# A three-helix minibinder on an archaeal HEPN domain

The binder covered a mostly helical surface of a HEPN domain-containing protein from Candidatus Bathyarchaeota archaeon, where hydrophobic side chains lay among serines and charged residues, with loops at one edge. Every structure and binding outcome described here was computed, not measured.

Target sequence: MNNYGKARDRLKMSVEDFRRGITRYLEGDYSDAVFRIQLSVEDACKSILSFLGIEFEKTHFPSVIIGKIISDKKMLKKLGLNKEQIKYLTLIISYASSLESQGSMPRYGWETEDRIIMPSEVYTANVARELLRSAIESLKNVIRFFNEFKGLSEDLSEVVEQLKKVVEDASGKIE

Starting 78-residue binder: MDERRRRRRIRKIIKLIAAMLRLRRRTSKLLEKLLDEDDDFLDKMIENPEKFASRFMKIQYEFAKELRKIIRDIIEDD

A model of the two together, with the target as the first chain:
């Protein structure tokens, strides 16, 4: 069963986390910026799953679930996705994989036998910038995905436009 | 000396991480270009989505897994 209310709310979370991530990046807090941007992409992917009516348990890897959907011919036919929608889903998860593969490192660092490599040691400006660039491309495709549907609810459409605005603004600042 | 060597290795790993993230992003951009410009490629992907999506996802997952393994080996070897 499609859950458009949860889709809207998850996409709103994505907008809020993206906004916070950009603020942290511009302040030079790169590990927290990566953490927020990772959550933003995760929430956007979960918004898509809710929009498509896919039930899922708590996960940090919603792009894997989307990947299973787009690799299942019966599911694609059942969901009635057109060529452009399938293309955008493919691109969403392609760019999102870089962020999901960071795992818990942005928050907790890397624990070895006798030390913890701090998040601030791993996430330099250059590392954060590459991850932010990938997040921006993933979120651009989220926007395109939703824009391929006629008759989105007014409140979901509003959040899609909010996402577009913060992503476009960030694109101009990052270069 | 051990700390200086370790810090130098960490800096090298971080540069490698940034380069690999850039490579992954540019690979996704190439895929985007193919999907946008080659109708046959998109049609073939849709005709056999299991093969394309699974293969691409598997490559991305294995790349991330090998990178983590390389980083772990370097850190623990010290």

Each variant was built on the best design so far, called the baseline, and compared with it. All changes were made in the binder.

## The loop edge and the serine patch

The first variant was I10->F + L67->F + I75->G. I10 had grazed target I117, L67 had no steady contact, and I75 had rested on target W110. The prediction classed it as affinity-enhancing, and it became the baseline. F10 packed on target I117 and E121, F67 lay against target S101 and Q102, and G75 only brushed the loops. The added aromatic surface may have outweighed the lost W110 contact, though no change was isolated.

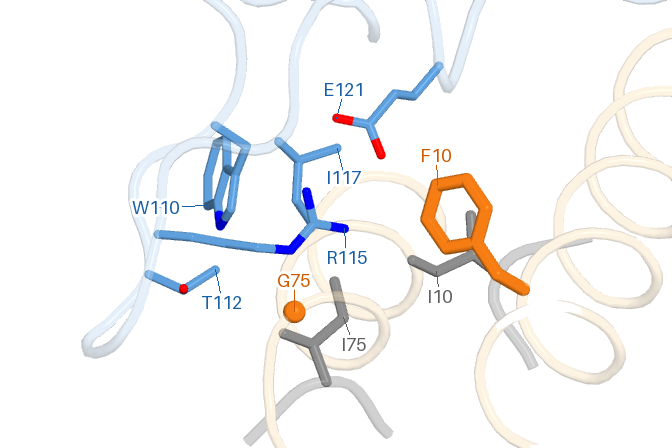
I10->F and I75->G near target W110, I117 and E121, with old side chains gray, new ones orange and target residues blue. These views use one predicted model apiece and draw its polar contacts as dashes; some don't hold up in repeat predictions, and the text doesn't count them.

In L21->Y + S28->Y + F67->Q, the outgoing L21 had packed on target L131, S28 had hydrogen-bonded to target S94, and F67 had covered target S101 and Q102. Predicted affinity stood below the baseline's, so the changes were dropped. Y21, Y28 and Q67 formed hydrogen bonds to target Q102, S97 and S101, respectively. These perhaps failed to repay the loss of the F67 packing and the S94 bonds.

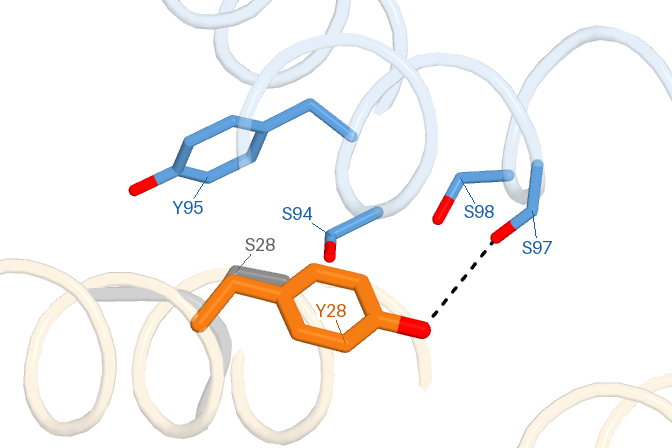
S28->Y beside target S94, Y95, S97 and S98.

## The charged rim and the central helices

E32->Q + D36->E + E47->D altered two salt-bridging residues, E32 paired with target R144 and D36 with target K87, along with E47, whose backbone bonded to target K73. With these changes present, the binder's modelled hold stayed about the same, and the baseline was kept. Both bridges disappeared, while the backbone bond survived. Q32 also removed a repulsion with target E137, which may have offset the losses.

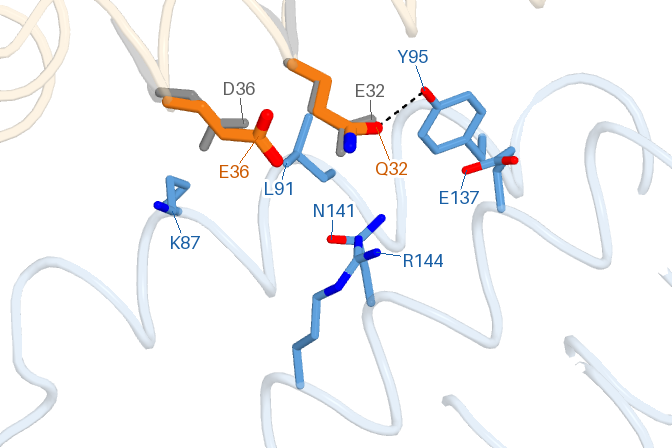
E32->Q and D36->E near target K87, Y95, E137 and R144.

Next came D36->Q + Q60->V + R72->V. D36 had paired with target K87, Q60 had bonded to the backbone of target I93, and R72 had leaned on target W110. The variant was predicted to be affinity-reducing and was set aside. All these interactions vanished, though V60 still touched target S97. Since the D36 bridge had just been lost without evident cost, the shorter valines seemed likelier causes.

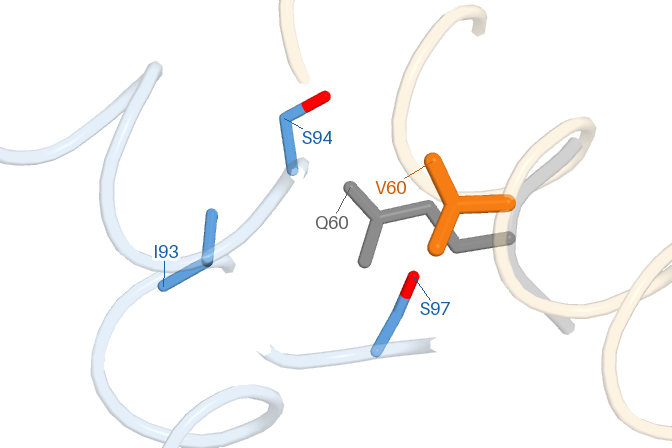
Q60->V beside target I93, S94 and S97.

K29->N + L42->D replaced a lysine whose backbone bonded to target Y95 and a leucine lying on target K83 and K87. Computed affinity fell far below that of the baseline, which remained. N29 added a hydrogen bond to Y95, but D42 found no steady partner, and binder F56 left target T90 and I93. Aspartate probably could not replace nonpolar packing along the lysines' hydrocarbon stems, despite its complementary charge.

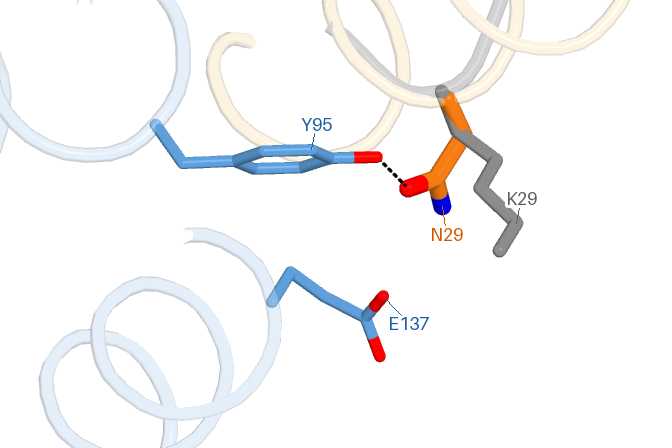
K29->N near target Y95 and E137.

Before S28->Y + L42->I + A64->L, S28 had bonded to target S94, L42 had packed on target K83 and K87, and A64 had sat against target S101. With all three in place, the predicted hold loosened, and none was retained. Y28 again bonded to target S97 and I42 also reached target I86, but L64 had no steady contact. Binder R25 lost its packing on target Y95 and S134, suggesting that the larger residues had disturbed the fit.

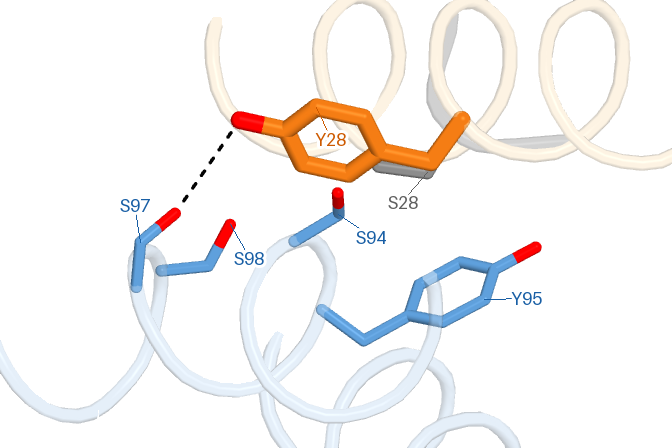
S28->Y among target S94, Y95, S97 and S98.

## The two ends of the third helix

M45->L + P49->E + I71->A changed a methionine that skimmed target I86 and T90, a proline nestled against target S71, K73 and L76, and an isoleucine on target M105 and W110. The model classed it as strongly affinity-reducing, and it was discarded. No reliable bound arrangement emerged, so new contacts could not be assigned. Removing nonpolar packing from both ends of the third helix was a plausible cause.

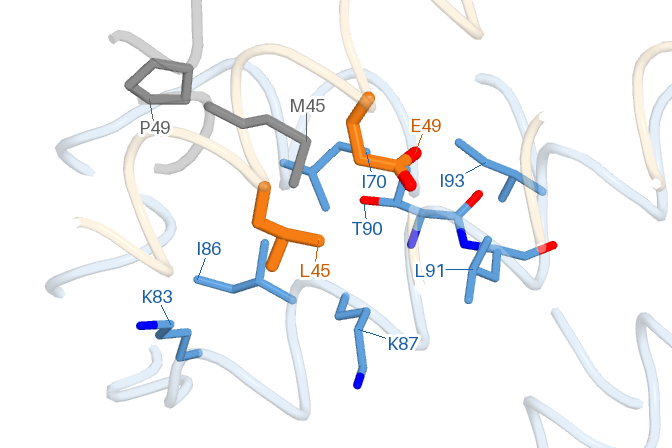
P49->E and M45->L laid onto the baseline's pose, near target I70, I86, T90 and I93.

L21->Y + I71->L involved the binder's contacts with target L131, at position 21, and with target M105 and W110, at position 71. Expected affinity was lower than the baseline's, and the pair was dropped. L71 preserved its predecessor's contacts. Y21 bonded to target Q102, but binder I14 and I17 lost target V122 and V127, as though the bulkier ring had nudged the first helix away.

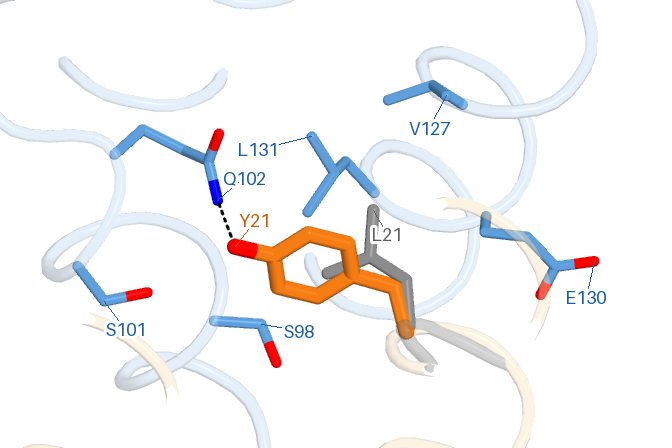
L21->Y near target Q102, V127 and L131.

In F10->K + I71->L + I74->L, F10 had packed on target I117 and E121, I71 on target M105 and W110, and I74 on target I117. With this set, the computed hold tightened, making it the new baseline. K10 formed a salt bridge with E121, both leucines kept the existing packing, and the L74 backbone bonded to target R115. The new polar links probably helped. The presence of L71 here also made Y21 the likelier cause of the preceding loss.

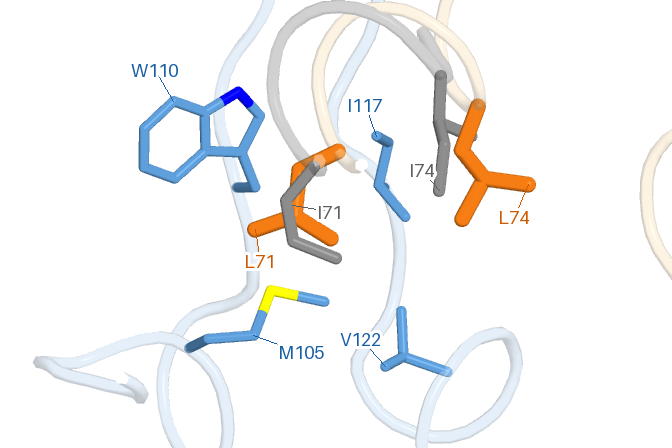
I71->L and I74->L beside target M105, W110, I117 and V122.

## The first helix and its neighbours

R25->I + E47->L + E50->V removed three charges. R25 had bridged to target E130 and packed on target Y95, R133 and S134, E47 had paired with target K73, and E50 had grazed target S71. The predicted effect was sharply affinity-reducing, and the baseline stood. Both salt bridges were lost, V50 had no steady contact, and the binder shifted, taking I14 and I17 off their partners. The charged pairs had probably helped to position it.

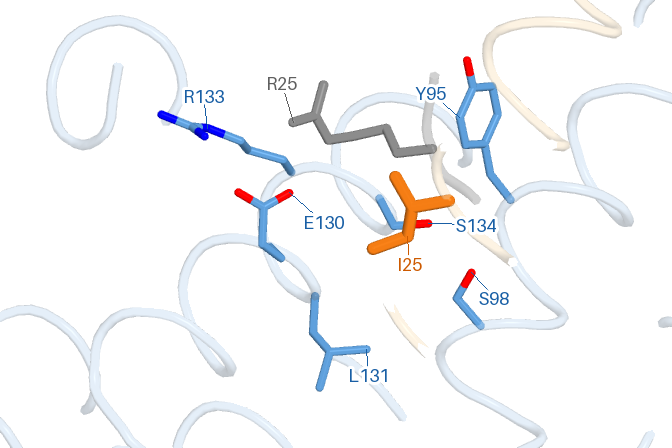
R25->I near target Y95, E130, R133 and S134.

I14->V + I46->V trimmed one isoleucine touching target V122 and T124 and another touching target K83 and I86. Modelled affinity stood roughly level with the baseline's, so neither change was adopted. V14 kept only T124, while V46 kept both partners. Each site apparently tolerated a slightly smaller branched side chain.

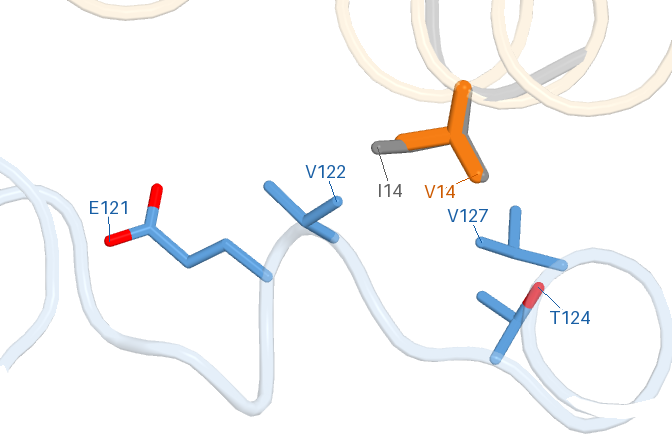
I14->V beside target V122, T124 and V127.

For L21->Y + L31->V, the original L21 had rested on target E130 and L131, and L31 on target L91. Given both changes, the binder's hold was expected to loosen, and they were rejected. Y21 bonded to target S101 and Q102, while V31 no longer reached L91. That gap may have mattered, but tyrosine at 21 had again accompanied a loss despite adding hydrogen bonds.

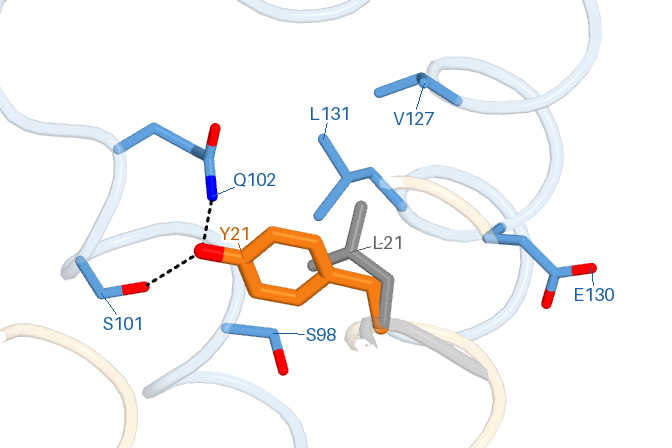
L21->Y near target S98, S101, Q102 and L131.

## The third helix and the lysine patch

P49->A + F67->G shrank the proline against target S71, K73 and L76 and the phenylalanine over target S101 and Q102. The calculation marked the pair as strongly affinity-reducing, and it went no further. A49 retained only S71, and G67 made no steady contact. Lost packing was the likely reason, perhaps compounded by glycine making the helix more flexible.

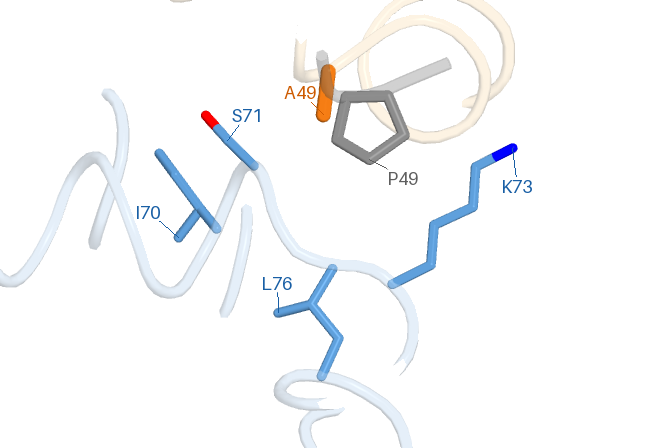
P49->A beside target S71, K73 and L76.

L42->Q + L71->A exchanged the leucine on target K83 and the one spanning target M105 and W110. Predicted affinity dropped beneath the baseline's, and the variant was not kept. Q42 still touched K83 and bonded to its backbone, but A71 lost W110, and the bond from binder L74 to target R115 disappeared. Alanine seemed too short to support the contact with this loop.

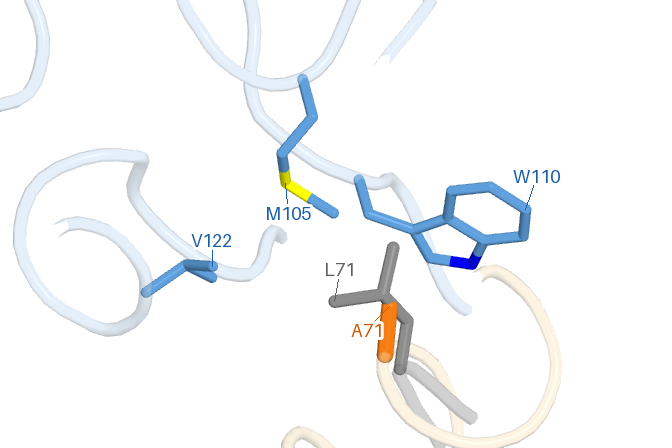
L71->A near target M105, W110 and V122.

In L42->N + F52->L + R72->Y, L42 had touched target K83, F52 had packed on target T90, and R72 had only brushed target W110. With these present, the modelled hold weakened, leaving the baseline in place. N42 stayed on K83 and Y72 packed on W110, but L52 lost T90 and binder F56 left target I93 and S94. Poorer central packing may have outweighed the gain at the edge.

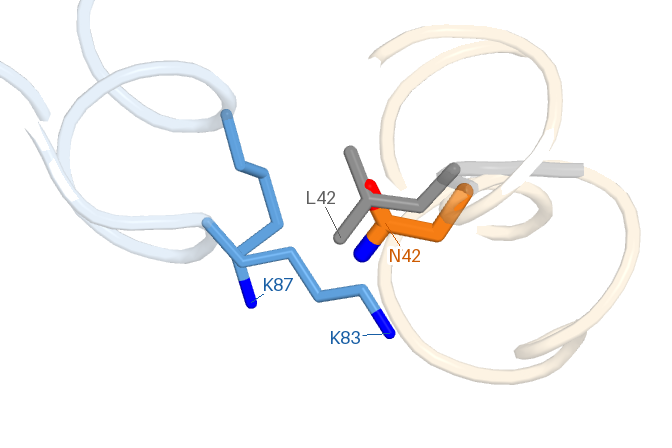
L42->N beside target K83 and K87.

K29->L + L42->F + F52->E replaced a lysine in light contact with target Y95 and E137, the leucine on target K83, and the phenylalanine on target T90. It was predicted to be heavily affinity-reducing and was abandoned. L29 packed on Y95 and F42 spread across target K83, I86 and K87, yet E52 had no steady contact and binder S28 lost its packing on target S94. Putting a charge in place of the F52 ring possibly disrupted the binder's own core as well.

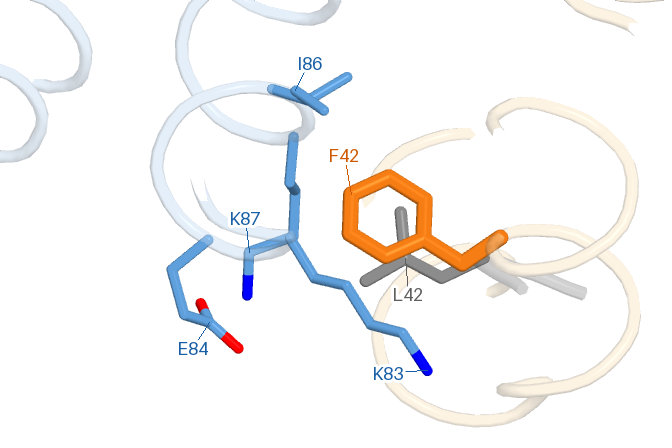
L42->F against target K83, I86 and K87.

## The surface around target S94 and S101

In S28->Y + A64->D, S28 had bonded to target S94 and packed on it and target Y95, while A64 had scarcely met target S101. Computed affinity rose above the baseline's, and both changes were carried forward. Y28 packed on S94 and Y95 and bonded to target S97. Binder R24 gained a bond to target S98, and F67 reached target M105. D64 still only grazed S101, so its contacts did not explain the gain. Y28 had also appeared in two weaker variants, suggesting that any benefit depended on the accompanying changes.

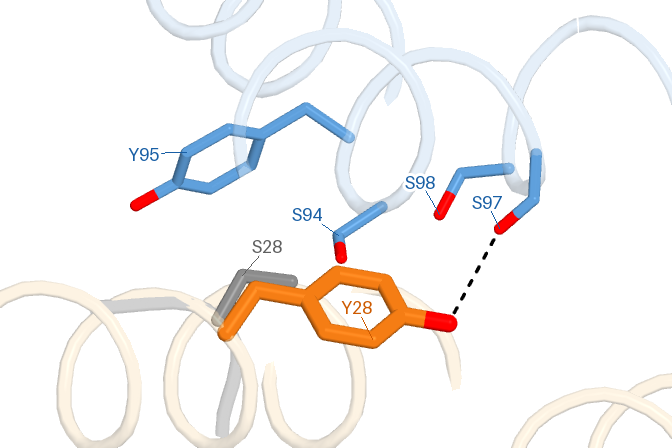
S28->Y next to target S94, Y95, S97 and S98.

## What the target wants from a binder

That last variant was the best overall, with a confidently modelled interface and predicted binding far better than the start's. Its net changes were I10->K + S28->Y + A64->D + L67->F + I71->L + I74->L + I75->G.

Final binder: MDERRRRRRKRKIIKLIAAMLRLRRRTYKLLEKLLDEDDDFLDKMIENPEKFASRFMKIQYEFDKEFRKILRDLGEDD

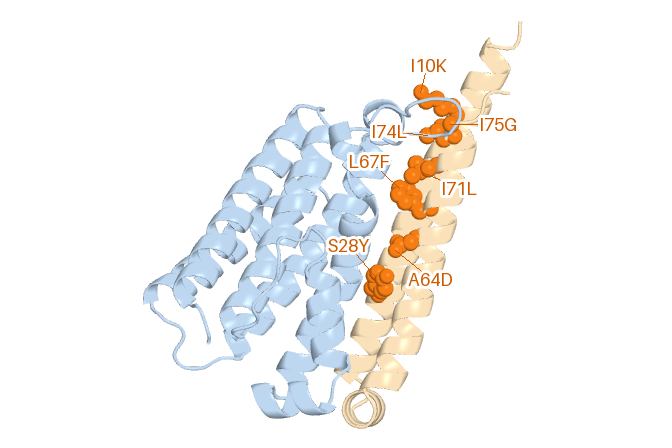
The final complex, with the target pale blue, the binder pale orange and side chains that differ from the start as orange spheres.

Because changes always came in groups, preferences at single positions remained inferences. The predictions favored nonpolar packing across the interface: L21 on target L131, L31 on target L91, L42 on target K83, P49 against target S71 and K73, F52 on target T90, F67 over target Q102 and M105, and leucine or isoleucine at 71 on target M105 and W110. Valine was tolerated at 14 and 46.

Around this packing, they favored positive charge at 10 and 25, facing target E121 and E130, and an acidic residue at 47 near target K73. The target's serines at 97 and 98 suited hydrogen-bonding partners such as R24 and Y28, the latter favored only together with D64. The salt bridges from 32 and 36 appeared dispensable when changed together.

The predictions argued against tyrosine at 21, every replacement tried for L42, P49, F52 and F67, alanine at 71, and stripping the charges from 25, 47 and 50 together. Extra hydrogen bonds or larger rings were generally not enough when established packing was lost elsewhere.